# Designing a minibinder against EthD

The target is the ethyl tert-butyl ether degradation protein EthD from Pontibacillus.

Target sequence: MAKILVMYPQPTDKQKFKDQHEEVHLPLVNSVEGVKDIVIHSVSQTVNVKEDVYLVVEIEFDNQEILQQALSSEQWQKVQADVDNLMEYLTEAPSMIITQ

Starting binder: MEKKREELTPIEMLILSFEAVRLAMEISKKKGKNYREVKAALSYALFRYGAEGEYEEARRLMQ

Structure prediction before any mutation:
Amino acid sequence: MAKILVMYPQPTDKQKFKDQHEEVHLPLVNSVEGVKDIVIHSVSQTVNVKEDVYLVVEIEFDNQEILQQALSSEQWQKVQADVDNLMEYLTEAPSMIITQ
Amino acid sequence: MEKKREELTPIEMLILSFEAVRLAMEISKKKGKNYREVKAALSYALFRYGAEGEYEEARRLMQ
């Protein structure tokens, strides 16, 4: 199992961020062939974390090969392009962890 | 499975995509400029000046 974890900092406008993320971004991620599951974590507290994390999103793939195929797809290009829309409501860039 | 020589892997492209977002945001804040405009300018500059061989071929074809 391979995962991409995206950590979003506190938005400047939580409602607008939520709307863009839930109504546009997540549907785009779900459209990517090979995505097995998406798990969303609302962050209650952080300890010894440099940035104040608002949301953690896990994107799950069956394996590294499927993950890399998904990243090469045109659907993923749309996911990545939509990050610019999320940035309207952020003052810091999201960070990422790739597992496996 | 054989990779093309000098071609970035999909994971490498993703990493670079996130770094570009981070850089564009940092420049945007430092210069007081719009994030999208900075991101587009960075992409253009890297294409224009980083792809010298392709630029020369394009220039030749446009003459």
């Amino acid at each position: 199992m391979a995962k991409i974890l995206v950590m979003y900092p506190q938005p400047t406008d939580k409602q607008k961020f939520k709307d863009q993320h839930e109504e546009v971004h997540l549907p785009l991620v779900n459209s990517v062939e090979g995505v097995k599951d998406i798990v969303i974590h609302s962050v209650s507290q952080t300890v010894n974390v440099k940035e104040d994390v608002y949301l953690v999103v896990e994107i799950e793939f069956d394996n590294q090969e499927i993950l890399q195929q998904a990243l090469s797809s045109e659907q993923w290009q749309k996911v990545q392009a939509d990050v610019d829309n999320l940035m309207e409501y952020l003052t810091e860039a999201p960070s990422m962890i790739i597992t496996q | 499975m054989e990779k093309k020589r000098e071609e970035l892997t999909p994971i490498e492209m993703l990493i670079l995509s996130f770094e570009a977002v981070r850089l564009a945001m940092e420049i945007s804040k430092k210069k007081g400029k719009n994030y999208r405009e900075v991101k587009a300018a960075l992409s253009y500059a890297l294409f224009r000046y980083g792809a010298e061989g392709e630029y020369e071929e394009a220039r030749r074809l446009m003459q």

Nothing here is measured: all structures and effects on binding come from computational prediction.

## Round 1: Leu14→Ile

Leu14, on the binder's first helix, nestles against the target's Leu71, Trp76, Met96 and Ile98. The predicted binding outlook for Leu14→Ile is negative, so the starting sequence remains the working design.

The model cannot place this variant reliably. Isoleucine is just as hydrophobic as leucine but branches closer to the backbone, which suggests that this patch is sensitive to shape.

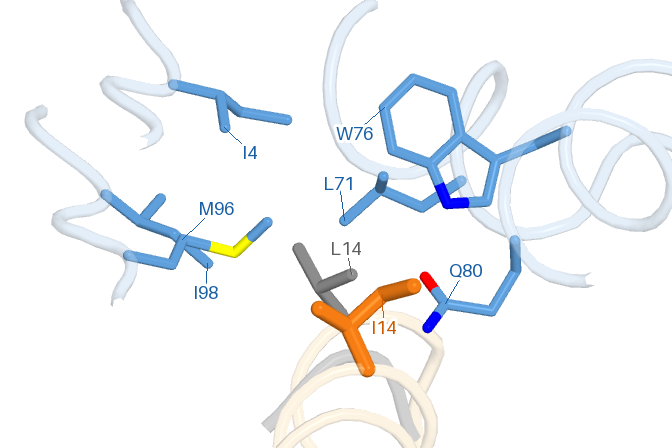
Leu14→Ile beside the target's Leu71, Trp76, Met96 and Ile98, with the old side chain gray, the new one orange and target residues blue. In every panel, a dashed line is a polar contact in that particular model; a bond that most other predictions lack is treated as absent in the text.

## Round 2: Pro10→Phe

The binder's Pro10 rests on the target's Gln68 and Leu71. With Pro10→Phe in place, predicted binding falls, and proline stays.

The phenylalanine meets the target's Ser72 instead, while the binder's Ile11 loses touch with target Leu67. The ring may be too bulky to sit where proline does.

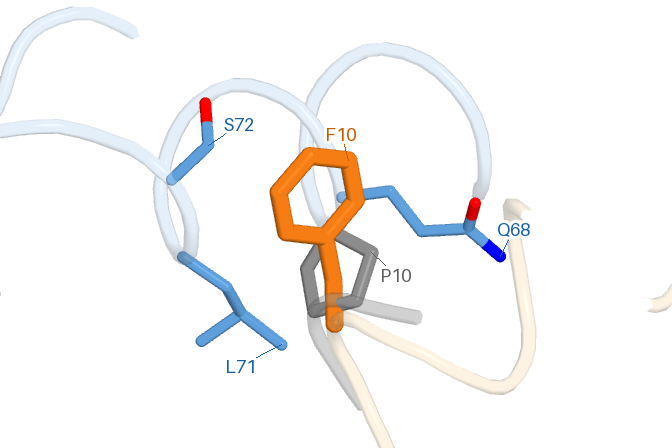
Pro10→Phe with the target's Gln68, Leu71 and Ser72.

## Round 3: Met1→Arg

Met1, in the loop at the binder's N-terminus, has no lasting contact with the target. The prediction places Met1→Arg far above the working design, and the mutation is carried forward.

Arginine finds no steady partner either. Elsewhere, the binder's Arg36 stops packing against target Asn85 but keeps its hydrogen bond there. The contacts do not explain this gain.

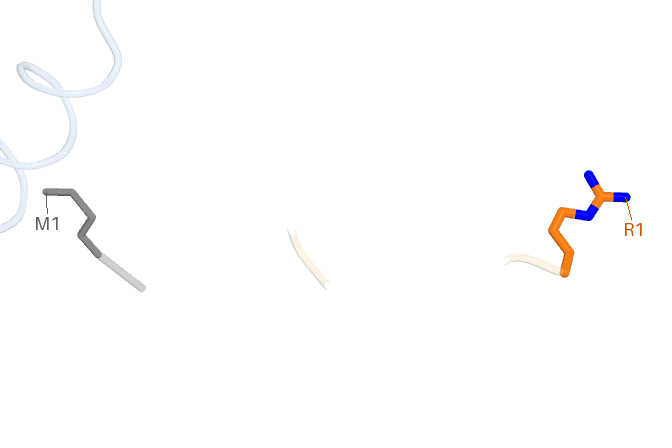
Met1→Arg, with the old binder laid onto the new pose and no target residue near enough to draw.

## Round 4: Val38→Ala

Val38 sits on the binder's second helix and does not consistently touch the target. The computed binding outlook for Val38→Ala is about neutral, and the working design keeps valine.

Alanine also stays out of the interface, which is probably why trimming this side chain matters little.

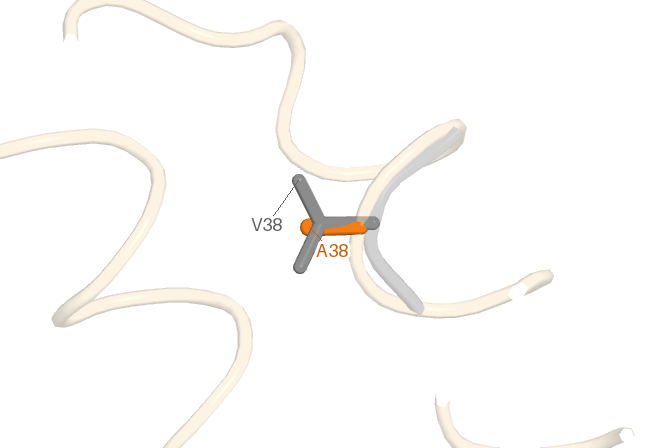
Val38→Ala, with no target residue close enough to show.

## Round 5: Pro10→Ser, Phe18→Tyr and Arg36→His

Binder Pro10 touches the target's Gln68 and Leu71, and binder Phe18 lies against its Val6, Pro94, Ser95 and Met96. Binder Arg36 leans on target Asp84, hydrogen-bonds to Asn85 and forms a salt bridge with Glu88. With all three mutations in place, expected binding drops, and none is kept.

Serine retains proline's partners and adds a hydrogen bond to the backbone of target Gln68. Tyrosine trades target Val6 for Gln80. Histidine hydrogen-bonds to target Glu88 but loses the salt bridge and the link to Asn85. A hydroxyl may be unwelcome in the largely nonpolar site around binder position 18, though no single mutation can be blamed.

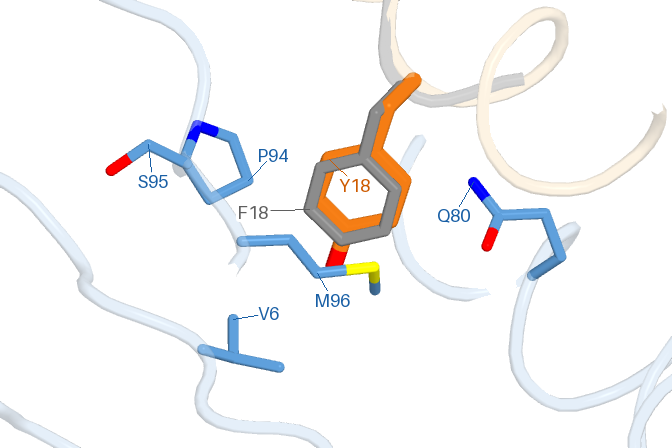
Phe18→Tyr among the target's Val6, Gln80, Pro94, Ser95 and Met96.

## Round 6: Val21→Thr

Val21, on the binder's first helix, contacts the target's Val83 and Met87. Modelling puts Val21→Thr roughly level with the working design, which stays unchanged.

Threonine keeps target Met87 but not Val83. Binder Ser17 stops packing against target Gln80, while binder Arg36 gains a hydrogen bond to the backbone of target Asp84. Threonine is close to valine in shape, and these small exchanges may cancel out.

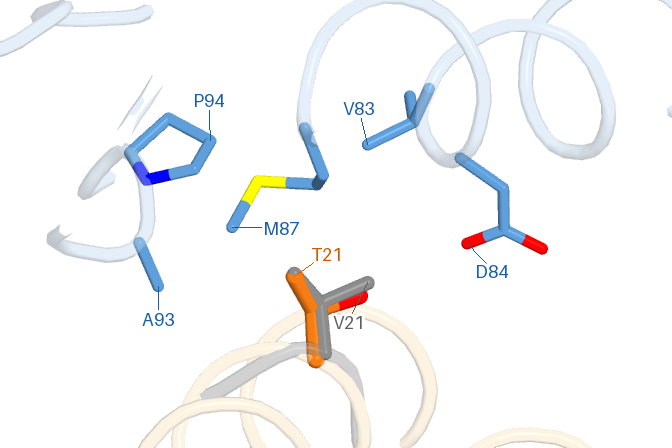
Val21→Thr near the target's Val83, Asp84 and Met87.

## Round 7: Ile11→Thr, Ile15→Val and Ser17→Thr

Along the binder's first helix, Ile11 meets target Leu67 and Gln68, Ile15 grazes target Met96 and Ile98, and Ser17 touches target Gln80. The predicted binding outlook for this trio is strongly negative, and it is set aside.

No dependable bound arrangement emerges. Shrinking both isoleucines removes hydrophobic surface, and threonine is a poor helix former. Either could contribute, but their effects cannot be separated here.

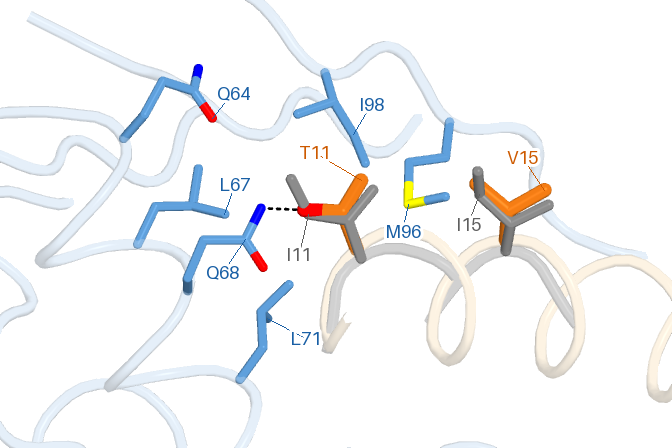
Ile11→Thr and Ile15→Val with the target's Leu67, Gln68, Met96 and Ile98.

## Round 8: Tyr35→Val

Tyr35, on the binder's second helix, lies against the target's Asp84 and Met87 and hydrogen-bonds to that aspartate. With Tyr35→Val in place, modelled binding weakens, so tyrosine stays.

Valine reaches only target Met87, and contacts along the binder's first helix rearrange. A short, nonpolar side chain cannot donate a hydrogen bond to a carboxylate, which likely accounts for the loss.

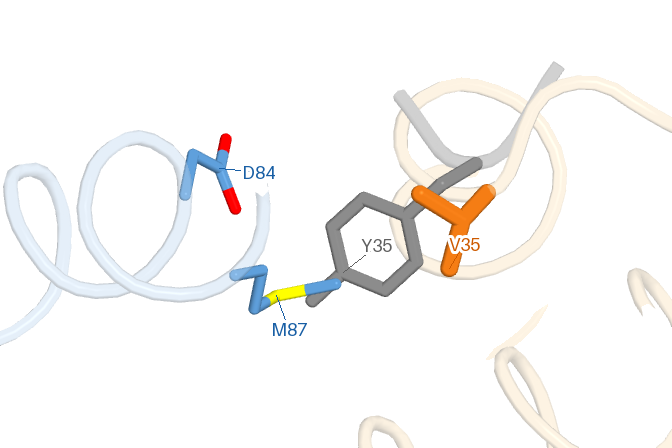
Tyr35→Val beside the target's Asp84 and Met87.

## Round 9: Leu14→Ile, Met25→Leu and Lys39→Asn

In the working design, Leu14 sits against target Leu71, Trp76 and Met96. Binder Met25 touches target Met87 and Thr91, and binder Lys39 forms a salt bridge with target Asp84. The prediction ranks this combination far below the working design, and it is dropped.

Both new hydrophobic residues keep their partners, and binder Leu25 adds target Glu92. Asparagine replaces the salt bridge with a hydrogen bond, and the binder's Phe18 and Val21 lose target Val6 and Val83, respectively. The missing charge may matter, but so may Leu14→Ile, which was unfavorable alone.

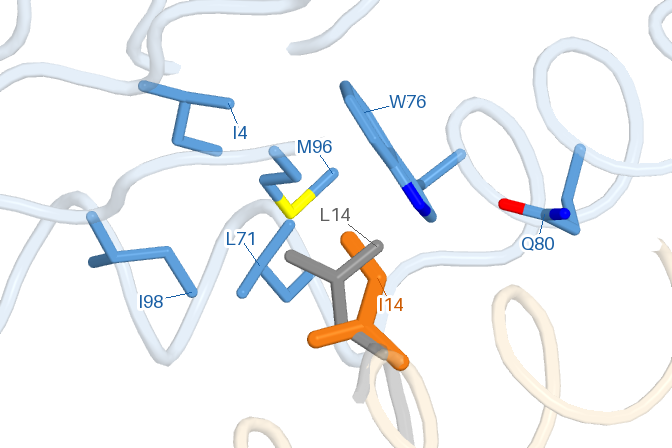
Leu14→Ile with the target's Leu71, Trp76, Met96 and Ile98.

## Round 10: Tyr35→Ile

This mutation again replaces the binder's tyrosine that spans target Asp84 and Met87. The computed binding outlook for Tyr35→Ile is sharply negative, leaving the working design as it is.

Like valine, isoleucine holds target Met87 and lets go of Asp84. Extra hydrophobic bulk apparently cannot replace that polar link, though the contacts do not show why the penalty exceeds valine's.

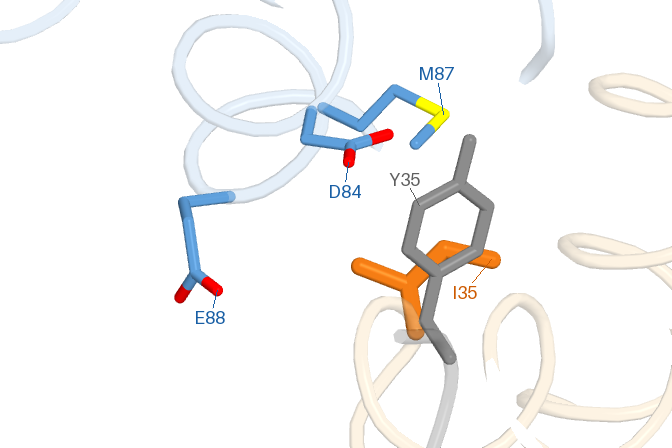
Tyr35→Ile near the target's Asp84, Met87 and Glu88.

## Round 11: Ile15→Trp

The binder's Ile15 only brushes the target's Met96 and Ile98. With Ile15→Trp in place, predicted binding falls steeply, and isoleucine is retained.

Tryptophan makes no stable contact of its own. Nearby, binder Phe18 loses target Val6 and Ser95 and picks up Gln80. The large indole may disturb how the helix sits while offering nothing in return.

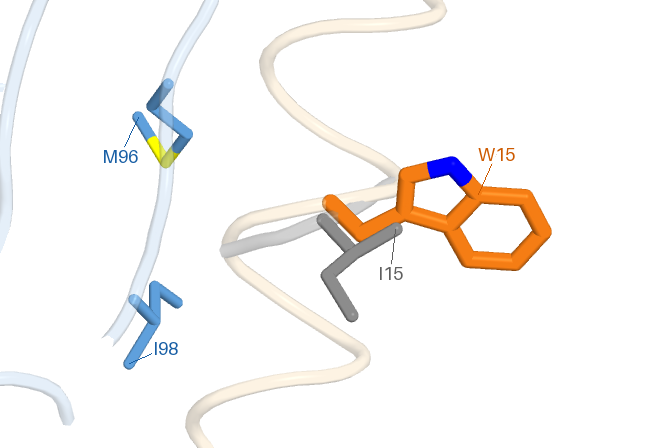
Ile15→Trp with the target's Met96 and Ile98.

## Round 12: Leu14→Lys, Phe18→Asp and Met25→Gln

These binder residues line one face of the first helix, covering target residues that include Leu71, Trp76, Met96, Pro94 and Met87. Modelling places the triple mutation far below the working design, so it goes no further.

The variant has no trustworthy position on the target. Burying charged or polar groups against a nonpolar surface strips them of water without compensation, a plausible reason for the combined effect.

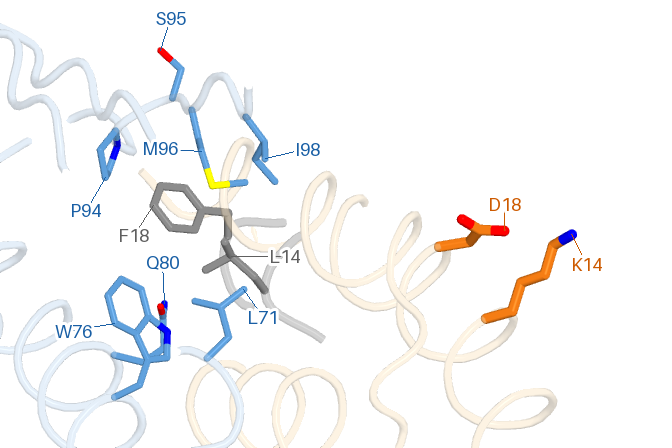
Leu14→Lys and Phe18→Asp, laid onto the earlier design's pose, with the target's Leu71, Trp76, Pro94 and Met96.

## Round 13: Tyr35→Phe

The binder's Tyr35 touches target Met87 and hydrogen-bonds to target Asp84, and this mutation removes just its hydroxyl. The expected binding outlook for Tyr35→Phe is strongly negative, and tyrosine remains.

The ring still contacts both target residues, but the hydrogen bond is gone. Valine, isoleucine and phenylalanine all lack that bond and all fare worse, pointing to the hydroxyl as the important feature.

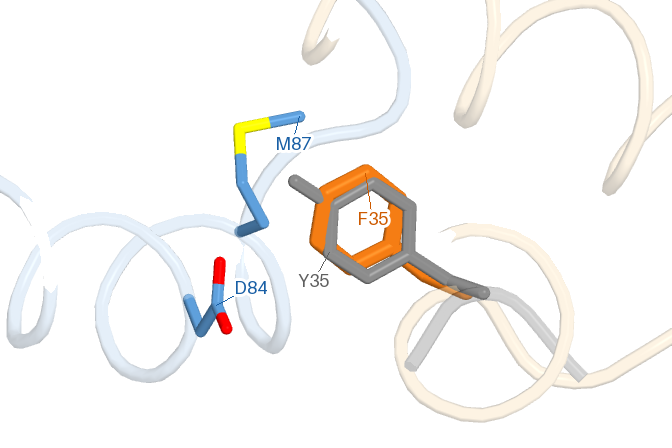
Tyr35→Phe against the target's Asp84 and Met87.

## Round 14: Thr9→Gln, Ile11→His and Phe18→Leu

Thr9 lies in a binder loop with no regular target partner. Binder Ile11 meets target Leu67 and Gln68, and binder Phe18 covers target Val6 and Pro94 through Met96. With these mutations in place, computed binding drops sharply, and none is adopted.

The model settles on no convincing complex. A more polar residue at binder position 11 and the loss of the ring at 18 could both loosen the packing, but neither is tested alone.

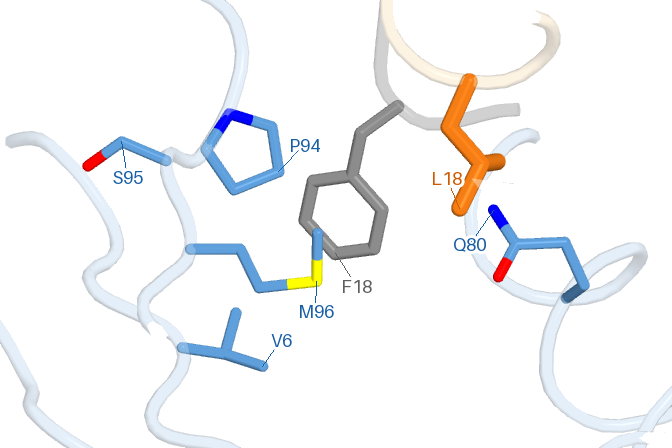
Phe18→Leu, laid onto the earlier design's pose, with the target's Val6, Pro94, Ser95 and Met96.

## Round 15: Lys29→His

Lys29, on the binder's first helix, hydrogen-bonds to the backbone of target Thr91 and forms a salt bridge with target Glu92. The prediction puts Lys29→His far beneath the working design, and lysine stays.

Histidine touches target Thr91 but makes neither polar interaction. It is shorter and mostly uncharged at neutral pH, so it probably lacks both the reach and the charge for this site.

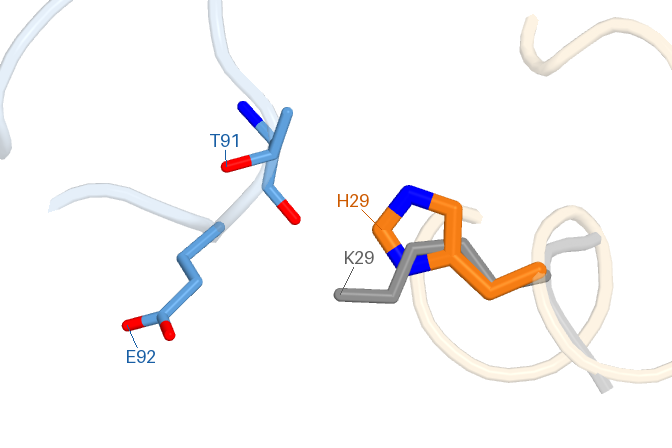
Lys29→His beside the target's Thr91 and Glu92.

## Round 16: Val21→Leu, Arg22→Phe and Arg36→Thr

Binder Val21 contacts target Val83 and Met87, binder Arg22 rests on target Ala93, and binder Arg36 engages target Asp84, Asn85 and Glu88. The predicted binding outlook for this set is positive, and all three join the working design.

Leucine keeps valine's partners, phenylalanine only skims target Ala93, and threonine has no persistent contact. Binder Phe18 and Lys39 gain packing against target Gln80 and Asp84, respectively, while binder Glu26 now sits near the like-charged target Glu92. Leucine may fill its site better and favor the helix, but the gain cannot be assigned to one mutation.

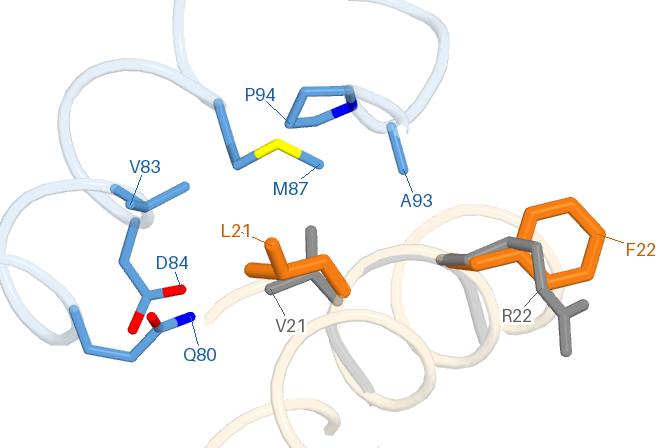
Val21→Leu and Arg22→Phe with the target's Val83, Met87 and Ala93.

## Round 17: Thr9→Val, Phe18→Arg and Glu26→Lys

Binder Thr9 now lightly touches target Gln68, and binder Glu26 lies near target Glu92. Binder Phe18 contacts target Val6, Gln80 and Pro94 through Met96. With the three mutations in place, modelled binding falls a long way, and the working design stands.

No reliable placement is found. Lysine could in principle relieve the repulsion between the glutamates, but putting arginine into phenylalanine's largely nonpolar site may outweigh any benefit.

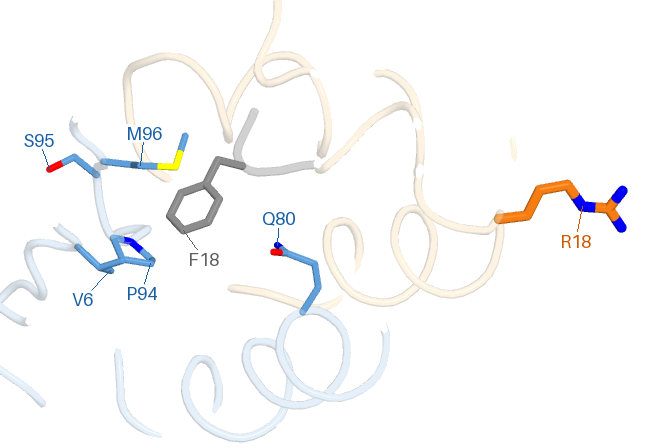
Phe18→Arg, laid onto the earlier design's pose, with the target's Val6, Gln80, Pro94 and Met96.

## The resulting design

The best design carries Met1→Arg, Val21→Leu, Arg22→Phe and Arg36→Thr. It is predicted to bind far better than the start, and its interface is modelled with confidence.

Final binder: REKKREELTPIEMLILSFEALFLAMEISKKKGKNYTEVKAALSYALFRYGAEGEYEEARRLMQ

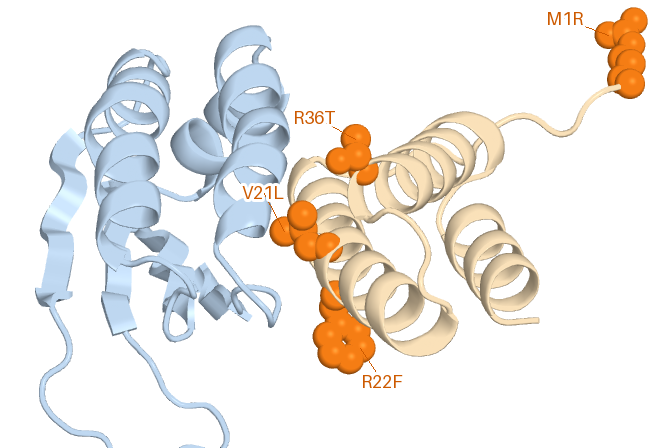
The whole final complex, with the target pale blue, the binder pale orange and side chains that differ from the start as orange spheres.

## What this target wants from a binder

The predictions favor a hydrophobic stripe along the binder's first helix. Compact Pro10 and nonpolar Ile11 cover target Leu67, Gln68 and Leu71. Binder position 14 prefers leucine to isoleucine against target Leu71, Trp76 and Met96. Binder Phe18 lies over target Val6 and Pro94 through Met96, and every variant replacing it fares worse, although each carries other mutations too. Binder Leu21 and Met25 continue the stripe over target Met87, with position 21 tolerating some variety.

They also favor specific polar partners beside that stripe: a long, positive side chain at binder position 29 for target Thr91 and Glu92, and a tyrosine hydroxyl at position 35 for target Asp84. Binder Lys39 pairs with the same aspartate, whereas the salt bridge from binder Arg36 appears dispensable, at least alongside the changes at 21 and 22. Arginine at binder position 1 is strongly favored for reasons the contacts do not reveal.

The predictions argue against bulky rings at binder positions 10 and 15, charges within the hydrophobic stripe, and replacements that give up the polar bonds at 29 and 35.